Q: What surface does this 63-residue minibinder cover on the bacterial 3-hydroxyacyl-[acyl-carrier-protein] dehydratase FabZ?

Target sequence: MTVETAVLQSADIMKILETLPHRYPFLMVDRIVEIDGDRSAIGIKNVTANEPHFLGHFPNAPVMPGVLIIEGMAQTAGAICCMSMGGGVPQLVYFMTIDNAKFRKPVLPGDRLEYHVTKVKQRGNIWRFDCVAKVDEAKVAEATVSAMLVPREPS

Starting binder: SALARLPERGGEMADEHNERVRAIIEEAEDAGDEAKLMELARQGQAMWNRLRDLEFEWLRRNQ

Here is the predicted structure of the unmutated complex.
Amino acid sequence: MTVETAVLQSADIMKILETLPHRYPFLMVDRIVEIDGDRSAIGIKNVTANEPHFLGHFPNAPVMPGVLIIEGMAQTAGAICCMSMGGGVPQLVYFMTIDNAKFRKPVLPGDRLEYHVTKVKQRGNIWRFDCVAKVDEAKVAEATVSAMLVPREPS
Amino acid sequence: SALARLPERGGEMADEHNERVRAIIEEAEDAGDEAKLMELARQGQAMWNRLRDLEFEWLRRNQ
Repeated sequence: MTVETAVLQSADIMKILETLPHRYPFLMVDRIVEIDGDRSAIGIKNVTANEPHFLGHFPNAPVMPGVLIIEGMAQTAGAICCMSMGGGVPQLVYFMTIDNAKFRKPVLPGDRLEYHVTKVKQRGNIWRFDCVAKVDEAKVAEATVSAMLVPREPS
Repeated sequence: SALARLPERGGEMADEHNERVRAIIEEAEDAGDEAKLMELARQGQAMWNRLRDLEFEWLRRNQ
């Protein structure tokens, strides 16, 4: 569903938790801003020293794993797609393909990581987004992600 | 400084997966084959989980 207003929406952590089933330690987005329907948005993650992946990656040089940056981009894209569908049943985001992944600069504790996601294709509940991660306006990573939204059965 | 990356092996694994499944995904989409699409989505997620495990292997060995 296309939002045609001049005012873009945002989603705080509570809205994200209602929309996606991801939880600690795999939820990689804290809030989403500049939401333009299901077409584009900016997800935000505050990277902190206390995150469990820094225990193992790397003990004396904490660097956010590239796979988790891509995970955050996909969660951002999946969340705006779910919200545009009107909510209801929480949706899982299952990766189908990941293309052209590049990691340009390390992401460190203290960084405010932005996931800039733009939809390029959709067929039903399968979508493809071009994604760019930024810190302080510098591109740190990019990938193109195709994924399927799968209803989670509540229990 | 260290740069986080998908390892070269991880990139190859993703490319091999994409090549294997792309046409199958398109065919299943066109046919509306929900069961096949679900299976393909599980395979894609499994591939992604293996990539994630490659990055976290050190943690598991040291826990």

A: Its two helices cover the target's strand from Tyr94 to Asp99, with neighbouring strands bearing Ile126 and Met148 on one side, and Pro65 and the helix bearing Val67 and Glu71 on the other. Every structure and binding outcome here is computed, not measured.

Q: The binder's Trp48, in helix 2, rests against target Val67, Ile70, Phe95 and Ile98 and hydrogen-bonds to Glu71. Does W48Y impair binding?

A: No, predicted binding improves greatly, and this variant becomes the incumbent, the design that further mutations build on. Tyrosine keeps the bond to target Glu71 and adds one to the Val67 backbone. Its hydroxyl probably suits the polar groups in this otherwise greasy site.

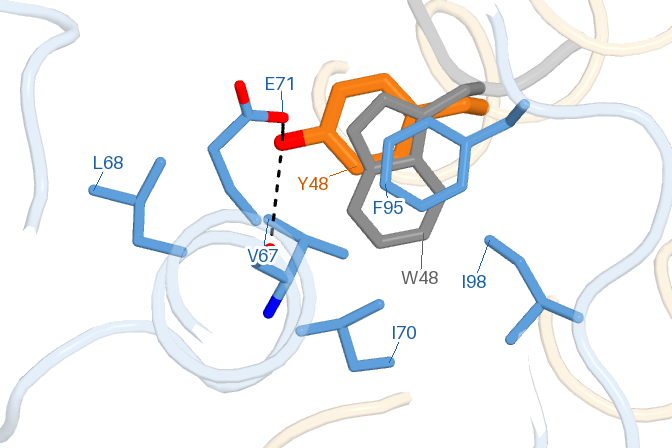
W48Y is shown with the old side chain gray, the new one orange, and target Val67, Leu68, Ile70, Glu71, Phe95 and Ile98 blue. These views use one predicted model apiece and draw its polar contacts as dashes; the text counts only contacts that most of the models share.

Q: Binder Pro7, in helix 1, has no lasting target contact. Tell me plainly whether P7H helps or harms.

A: It helps predicted binding and is carried forward. Histidine lies against target Phe103. That contact may explain the gain, though removing a proline could also steady the helix.

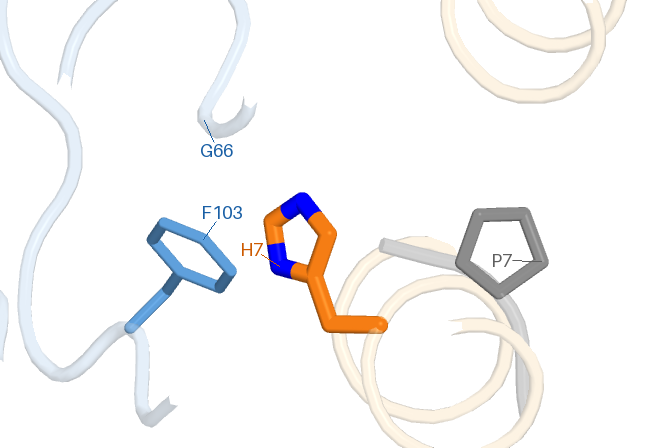
P7H is shown with target Gly66 and Phe103.

Q: The binder's Gln45, in helix 2, hydrogen-bonds to the target's Phe95 backbone through both its backbone and its side chain. Is the Q45L variant stronger or weaker than the incumbent?

A: Weaker, by prediction, so glutamine stays. Leucine meets target Tyr94 and keeps the bond between backbones, but cannot make the side-chain bond, which is the likely cost.

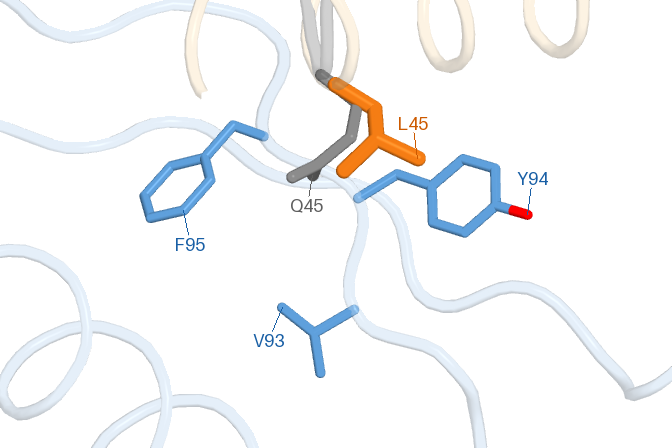
Q45L is shown with target Val93, Tyr94 and Phe95.

Q: Binder Ala41, in helix 2, sits against target Tyr94, Met96 and Met148. Is A41V an upgrade?

A: No, it is a large predicted downgrade. Valine touches the same residues, while contacts shift elsewhere along the helix. The space is probably too tight for a branched side chain.

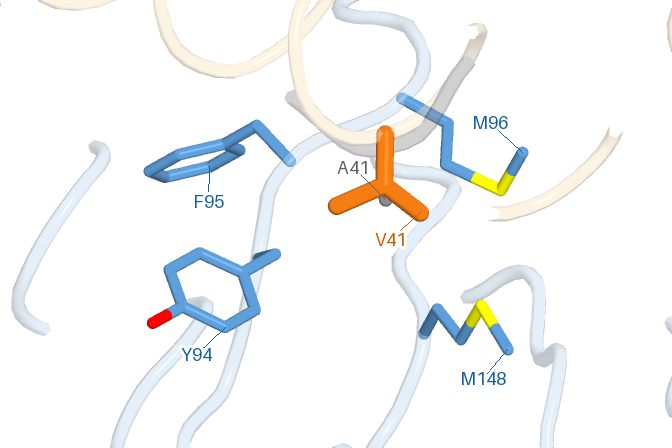
A41V is shown with target Tyr94, Phe95, Met96 and Met148.

Q: In helix 1, binder Asn18 touches target Thr97 and hydrogen-bonds to Asp99 and the Ile98 backbone. How would you categorise N18K for affinity?

A: Strongly affinity-reducing in the prediction. The model cannot place the lysine reliably, so its contacts are unknown. A long, charged side chain may not fit so close to the strand.

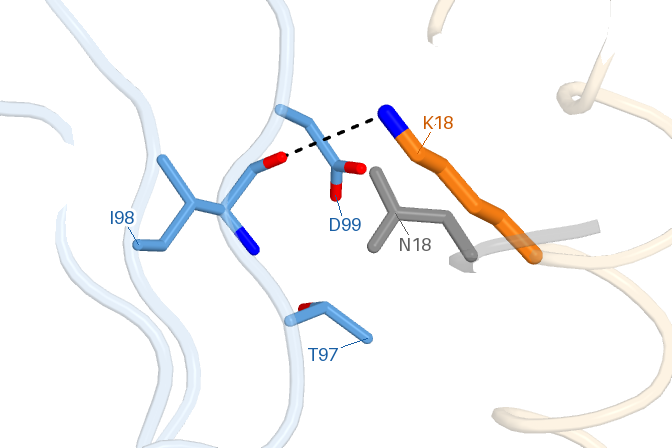
N18K is shown with target Thr97, Ile98 and Asp99.

Q: Binder Leu3, in helix 1, grazes target Val63, and binder Ala41 sits against target Tyr94, Met96 and Met148. What would you anticipate from L3F with A41M?

A: A steep decline in computed binding. Phenylalanine reaches target Phe103, while methionine keeps Tyr94 and Met148 but loses Met96. Crowding at position 41 would agree with A41V, although this pair cannot isolate the cause.

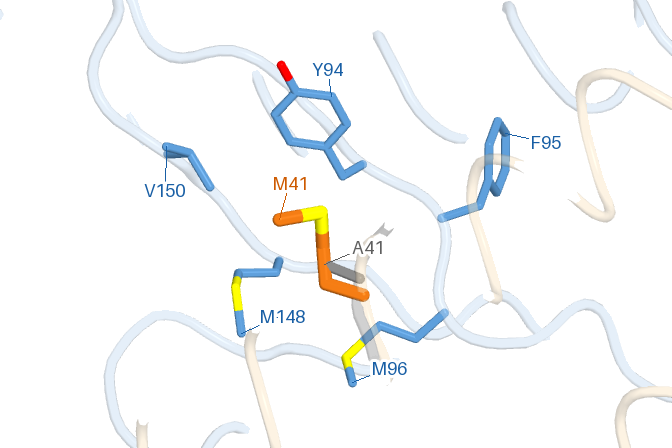
A41M is shown with target Tyr94, Phe95, Met96, Met148 and Val150.

Q: In helix 2, binder Met38 contacts target Tyr94 and Val150, while binder Glu55 touches target Pro65 and hydrogen-bonds to the Gly66 and Val67 backbone. Do M38Q and E55D together impair binding?

A: Yes, predicted binding is badly impaired. Glutamine contacts target Met148 instead, and aspartate keeps the bond to Val67 but loses the one to Gly66. The shorter acid, the loss of a hydrophobic methionine, or both could be responsible.

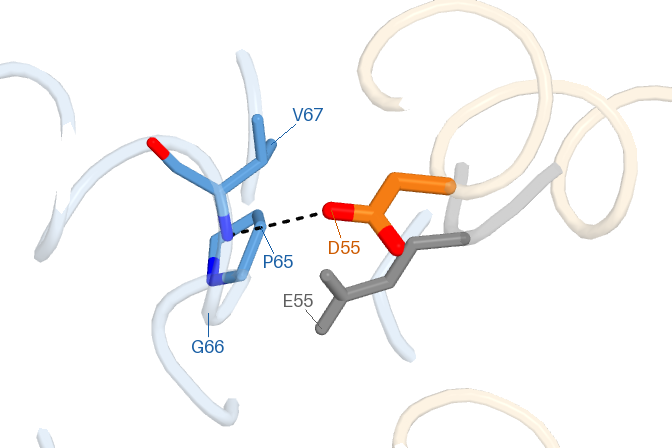
E55D is shown with target Pro65, Gly66 and Val67.

Q: Binder Leu51, in helix 2, only brushes target Val67 and Ile98. Does L51R help or harm?

A: It harms modelled binding severely. Arginine has no dependable placement, so contacts cannot explain this. Putting a charge beside those hydrophobic residues is plausibly costly.

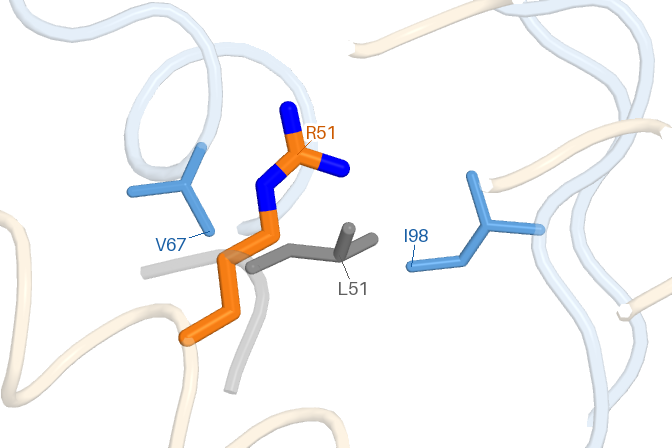
L51R is shown with target Val67 and Ile98.

Q: Binder Asn18 still bonds to target Ile98 and Asp99, and binder Glu29, further along helix 1, leans on target Arg123 and Ile126. Is the variant with N18A and E29Q stronger or weaker?

A: It is predicted to be stronger and becomes the incumbent. Alanine keeps contact with target Thr97 but gives up the hydrogen bonds, and glutamine keeps glutamate's partners. Binder Ala14 now meets target Ile98, and binder Asp15 bonds to the target's Asn100 backbone. A smaller residue at 18 may let the helix settle closer, but neither mutation can be credited alone.

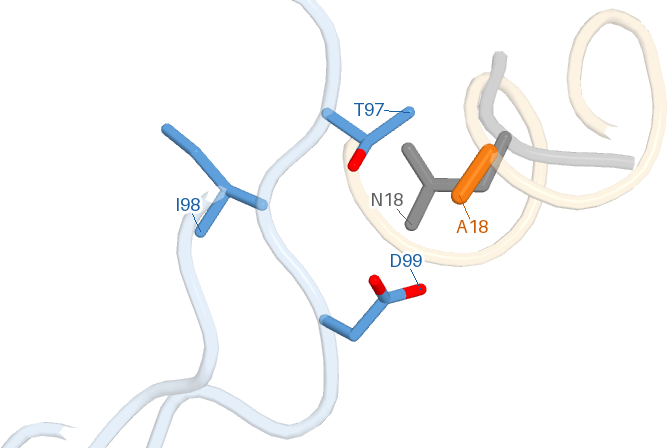
N18A is shown with target Thr97, Ile98 and Asp99.

Q: The binder's Leu37, early in helix 2, contacts target Ile126. Is L37F an upgrade over the incumbent?

A: No, it is a predicted downgrade. The ring touches target Met148 as well as Ile126, but binder Met38 loses target Tyr94 and binder Ala41 loses target Met96. The extra bulk seems to displace its neighbours.

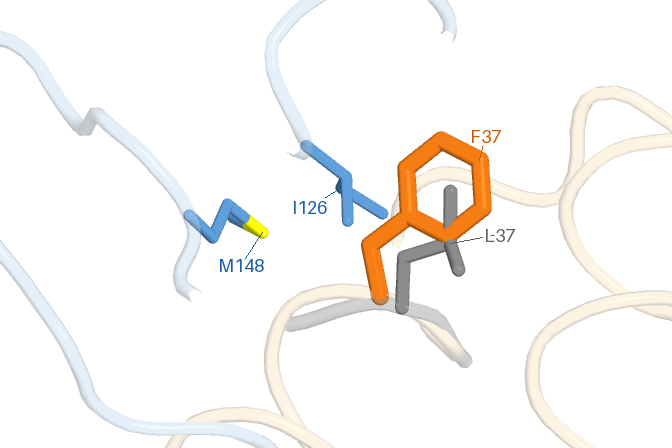
L37F is shown with target Ile126 and Met148.

Q: How would you categorise L37R, which replaces that same leucine beside target Ile126?

A: Sharply affinity-reducing, as computed. The arginine's position is too uncertain to assign contacts. Together with L37F, this suggests that the site prefers a hydrophobic side chain of moderate size.

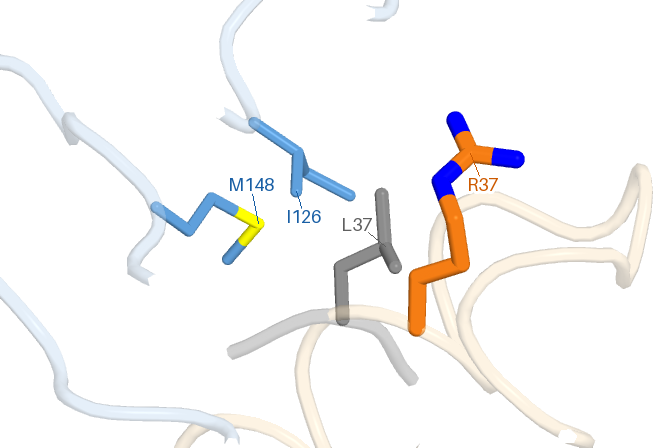
L37R is shown with target Ile126 and Met148.

Q: Binder Glu55 lies against target Pro65 and Val67 and bonds to the Gly66 and Val67 backbone. What would you anticipate from E55Q?

A: A large decline in predicted binding. Glutamine keeps those hydrogen bonds but loses contact with target Pro65. The target's helix begins here, and exposed backbone NH groups at a helix start favor a negative partner, so the charge probably matters.

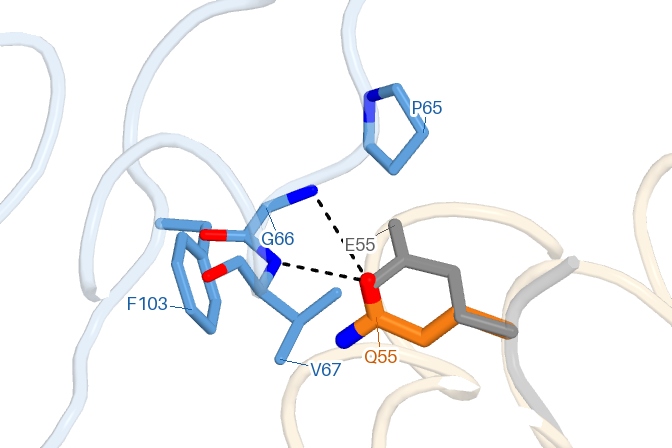
E55Q is shown with target Pro65, Gly66, Val67 and Phe103.

Q: In helix 2, binder Met47 touches target Ile98, while binder Tyr48 touches target Phe95 and bonds to Glu71 and the Val67 backbone. Do M47F and Y48W together impair binding?

A: Yes, modelled binding is impaired. Phenylalanine finds no lasting contact. Tryptophan reaches target Ile70 and Ile98 but lacks the Val67 bond. Either loss could contribute.

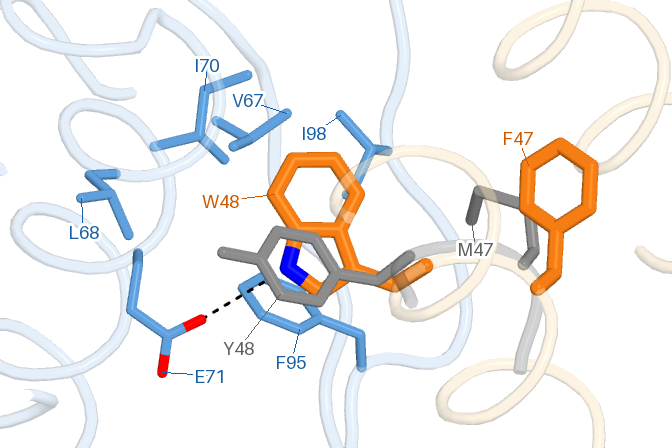
Y48W and M47F are shown with target Val67, Leu68, Ile70, Glu71, Phe95 and Ile98.

Q: Binder Gln45 now touches target Tyr94 as well as bonding to the Phe95 backbone. Does Q45V help or harm?

A: It harms predicted binding. Valine retains the contact with target Tyr94 and the bond between backbones. Like leucine, it lacks the side-chain hydrogen bond, which strengthens the inference that this bond matters.

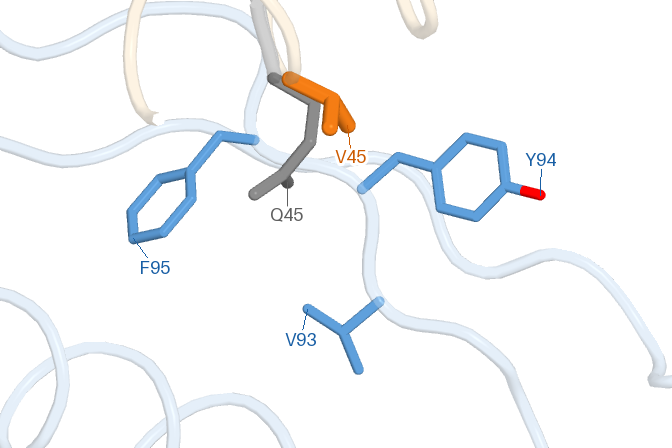
Q45V is shown with target Val93, Tyr94 and Phe95.

Q: Binder Arg60, near the end of helix 2, has no consistent target contact. Is the R60Q variant stronger or weaker?

A: Neither: it is predicted to be about on par, so the incumbent stays. Glutamine also finds no regular partner, suggesting that this position contributes little.

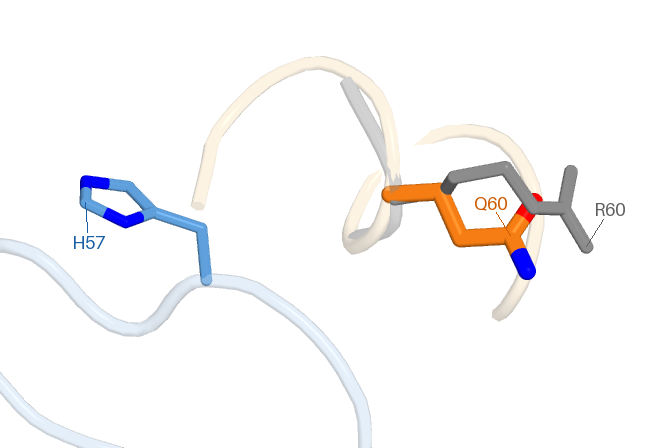
R60Q is shown with target His57.

Q: Is Y48W alone an upgrade, replacing the binder tyrosine that bonds to target Glu71 and the Val67 backbone?

A: No, it is a computed downgrade. Tryptophan keeps the bond to target Glu71 and adds contact with Ile70 and Ile98, but loses the Val67 bond. As W48Y suggests, that bond appears to be worth more than the broader packing.

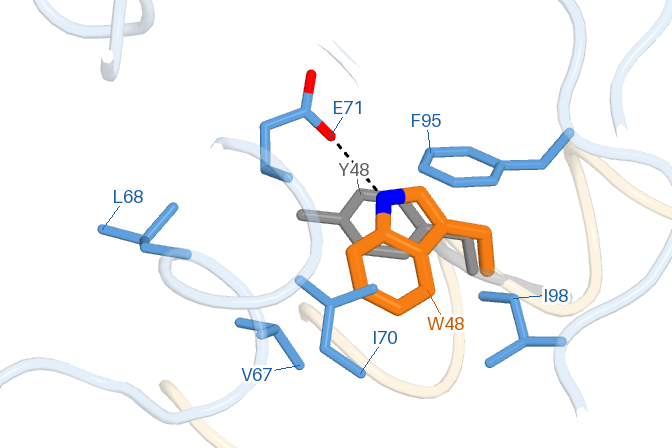
Y48W is shown with target Val67, Leu68, Ile70, Glu71, Phe95 and Ile98.

Q: Binder Gly10, in helix 1, makes no persistent contact with the target. How would you categorise G10L?

A: Affinity-enhancing in the prediction, and it joins the incumbent. Leucine only grazes target Val67, so the contacts explain little. Replacing a flexible glycine with a good helix former may stabilise the binder.

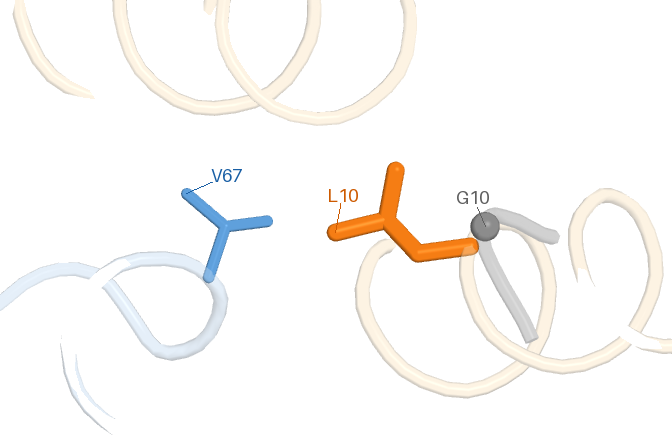
G10L is shown with target Val67.

Q: Binder Asp15, in helix 1, bonds to the target's Asn100 backbone but sits near the like charge of target Asp99. What would you anticipate from D15S?

A: Essentially no change in predicted binding, so aspartate stays. Serine just brushes target Ile98 and Asn100. Relief from repulsion may offset the lost hydrogen bond.

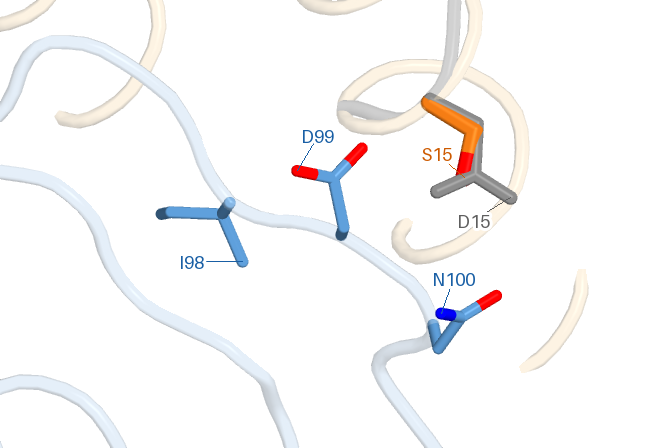
D15S is shown with target Ile98, Asp99 and Asn100.

Q: Which variant ranks best overall?

A: The one carrying P7H, G10L, N18A, E29Q and W48Y, which is predicted to bind far better than the starting design.

Its sequence: SALARLHERLGEMADEHAERVRAIIEEAQDAGDEAKLMELARQGQAMYNRLRDLEFEWLRRNQ

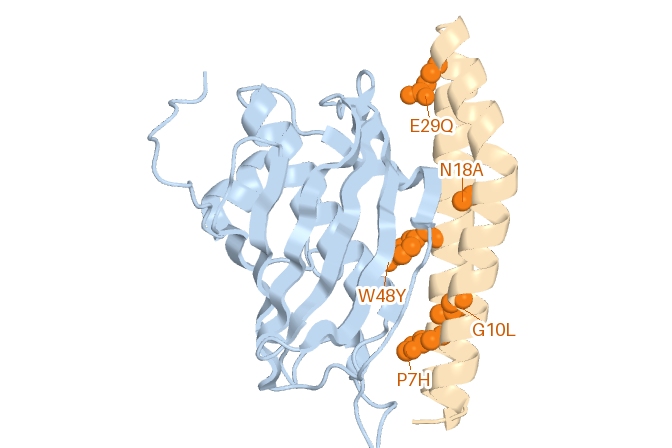
The whole final complex is shown with the target pale blue, the binder pale orange, and side chains that differ from the start as orange spheres.

Q: What does this target want from a binder?

A: The predictions favor side chains on helix 2 that hydrogen-bond to the target's backbone: tyrosine at 48 for target Val67, glutamine at 45 for target Phe95, and glutamate at 55 for the helix start at target Gly66 and Val67. Beside these they favor closely fitted hydrophobic packing, with alanine at 41 and leucine at 37 over target Tyr94, Ile126 and Met148.

On helix 1, they favor histidine at 7 against target Phe103, leucine over glycine at 10, and alanine at 18 together with glutamine at 29. Serine at 15 and glutamine at 60 make little difference.

They argue against extra bulk at binder positions 37 and 41, long positive side chains at 18, 37 and 51, removing the charge at 55, and trading the hydrogen bonds at 45 or 48 for hydrophobic contact.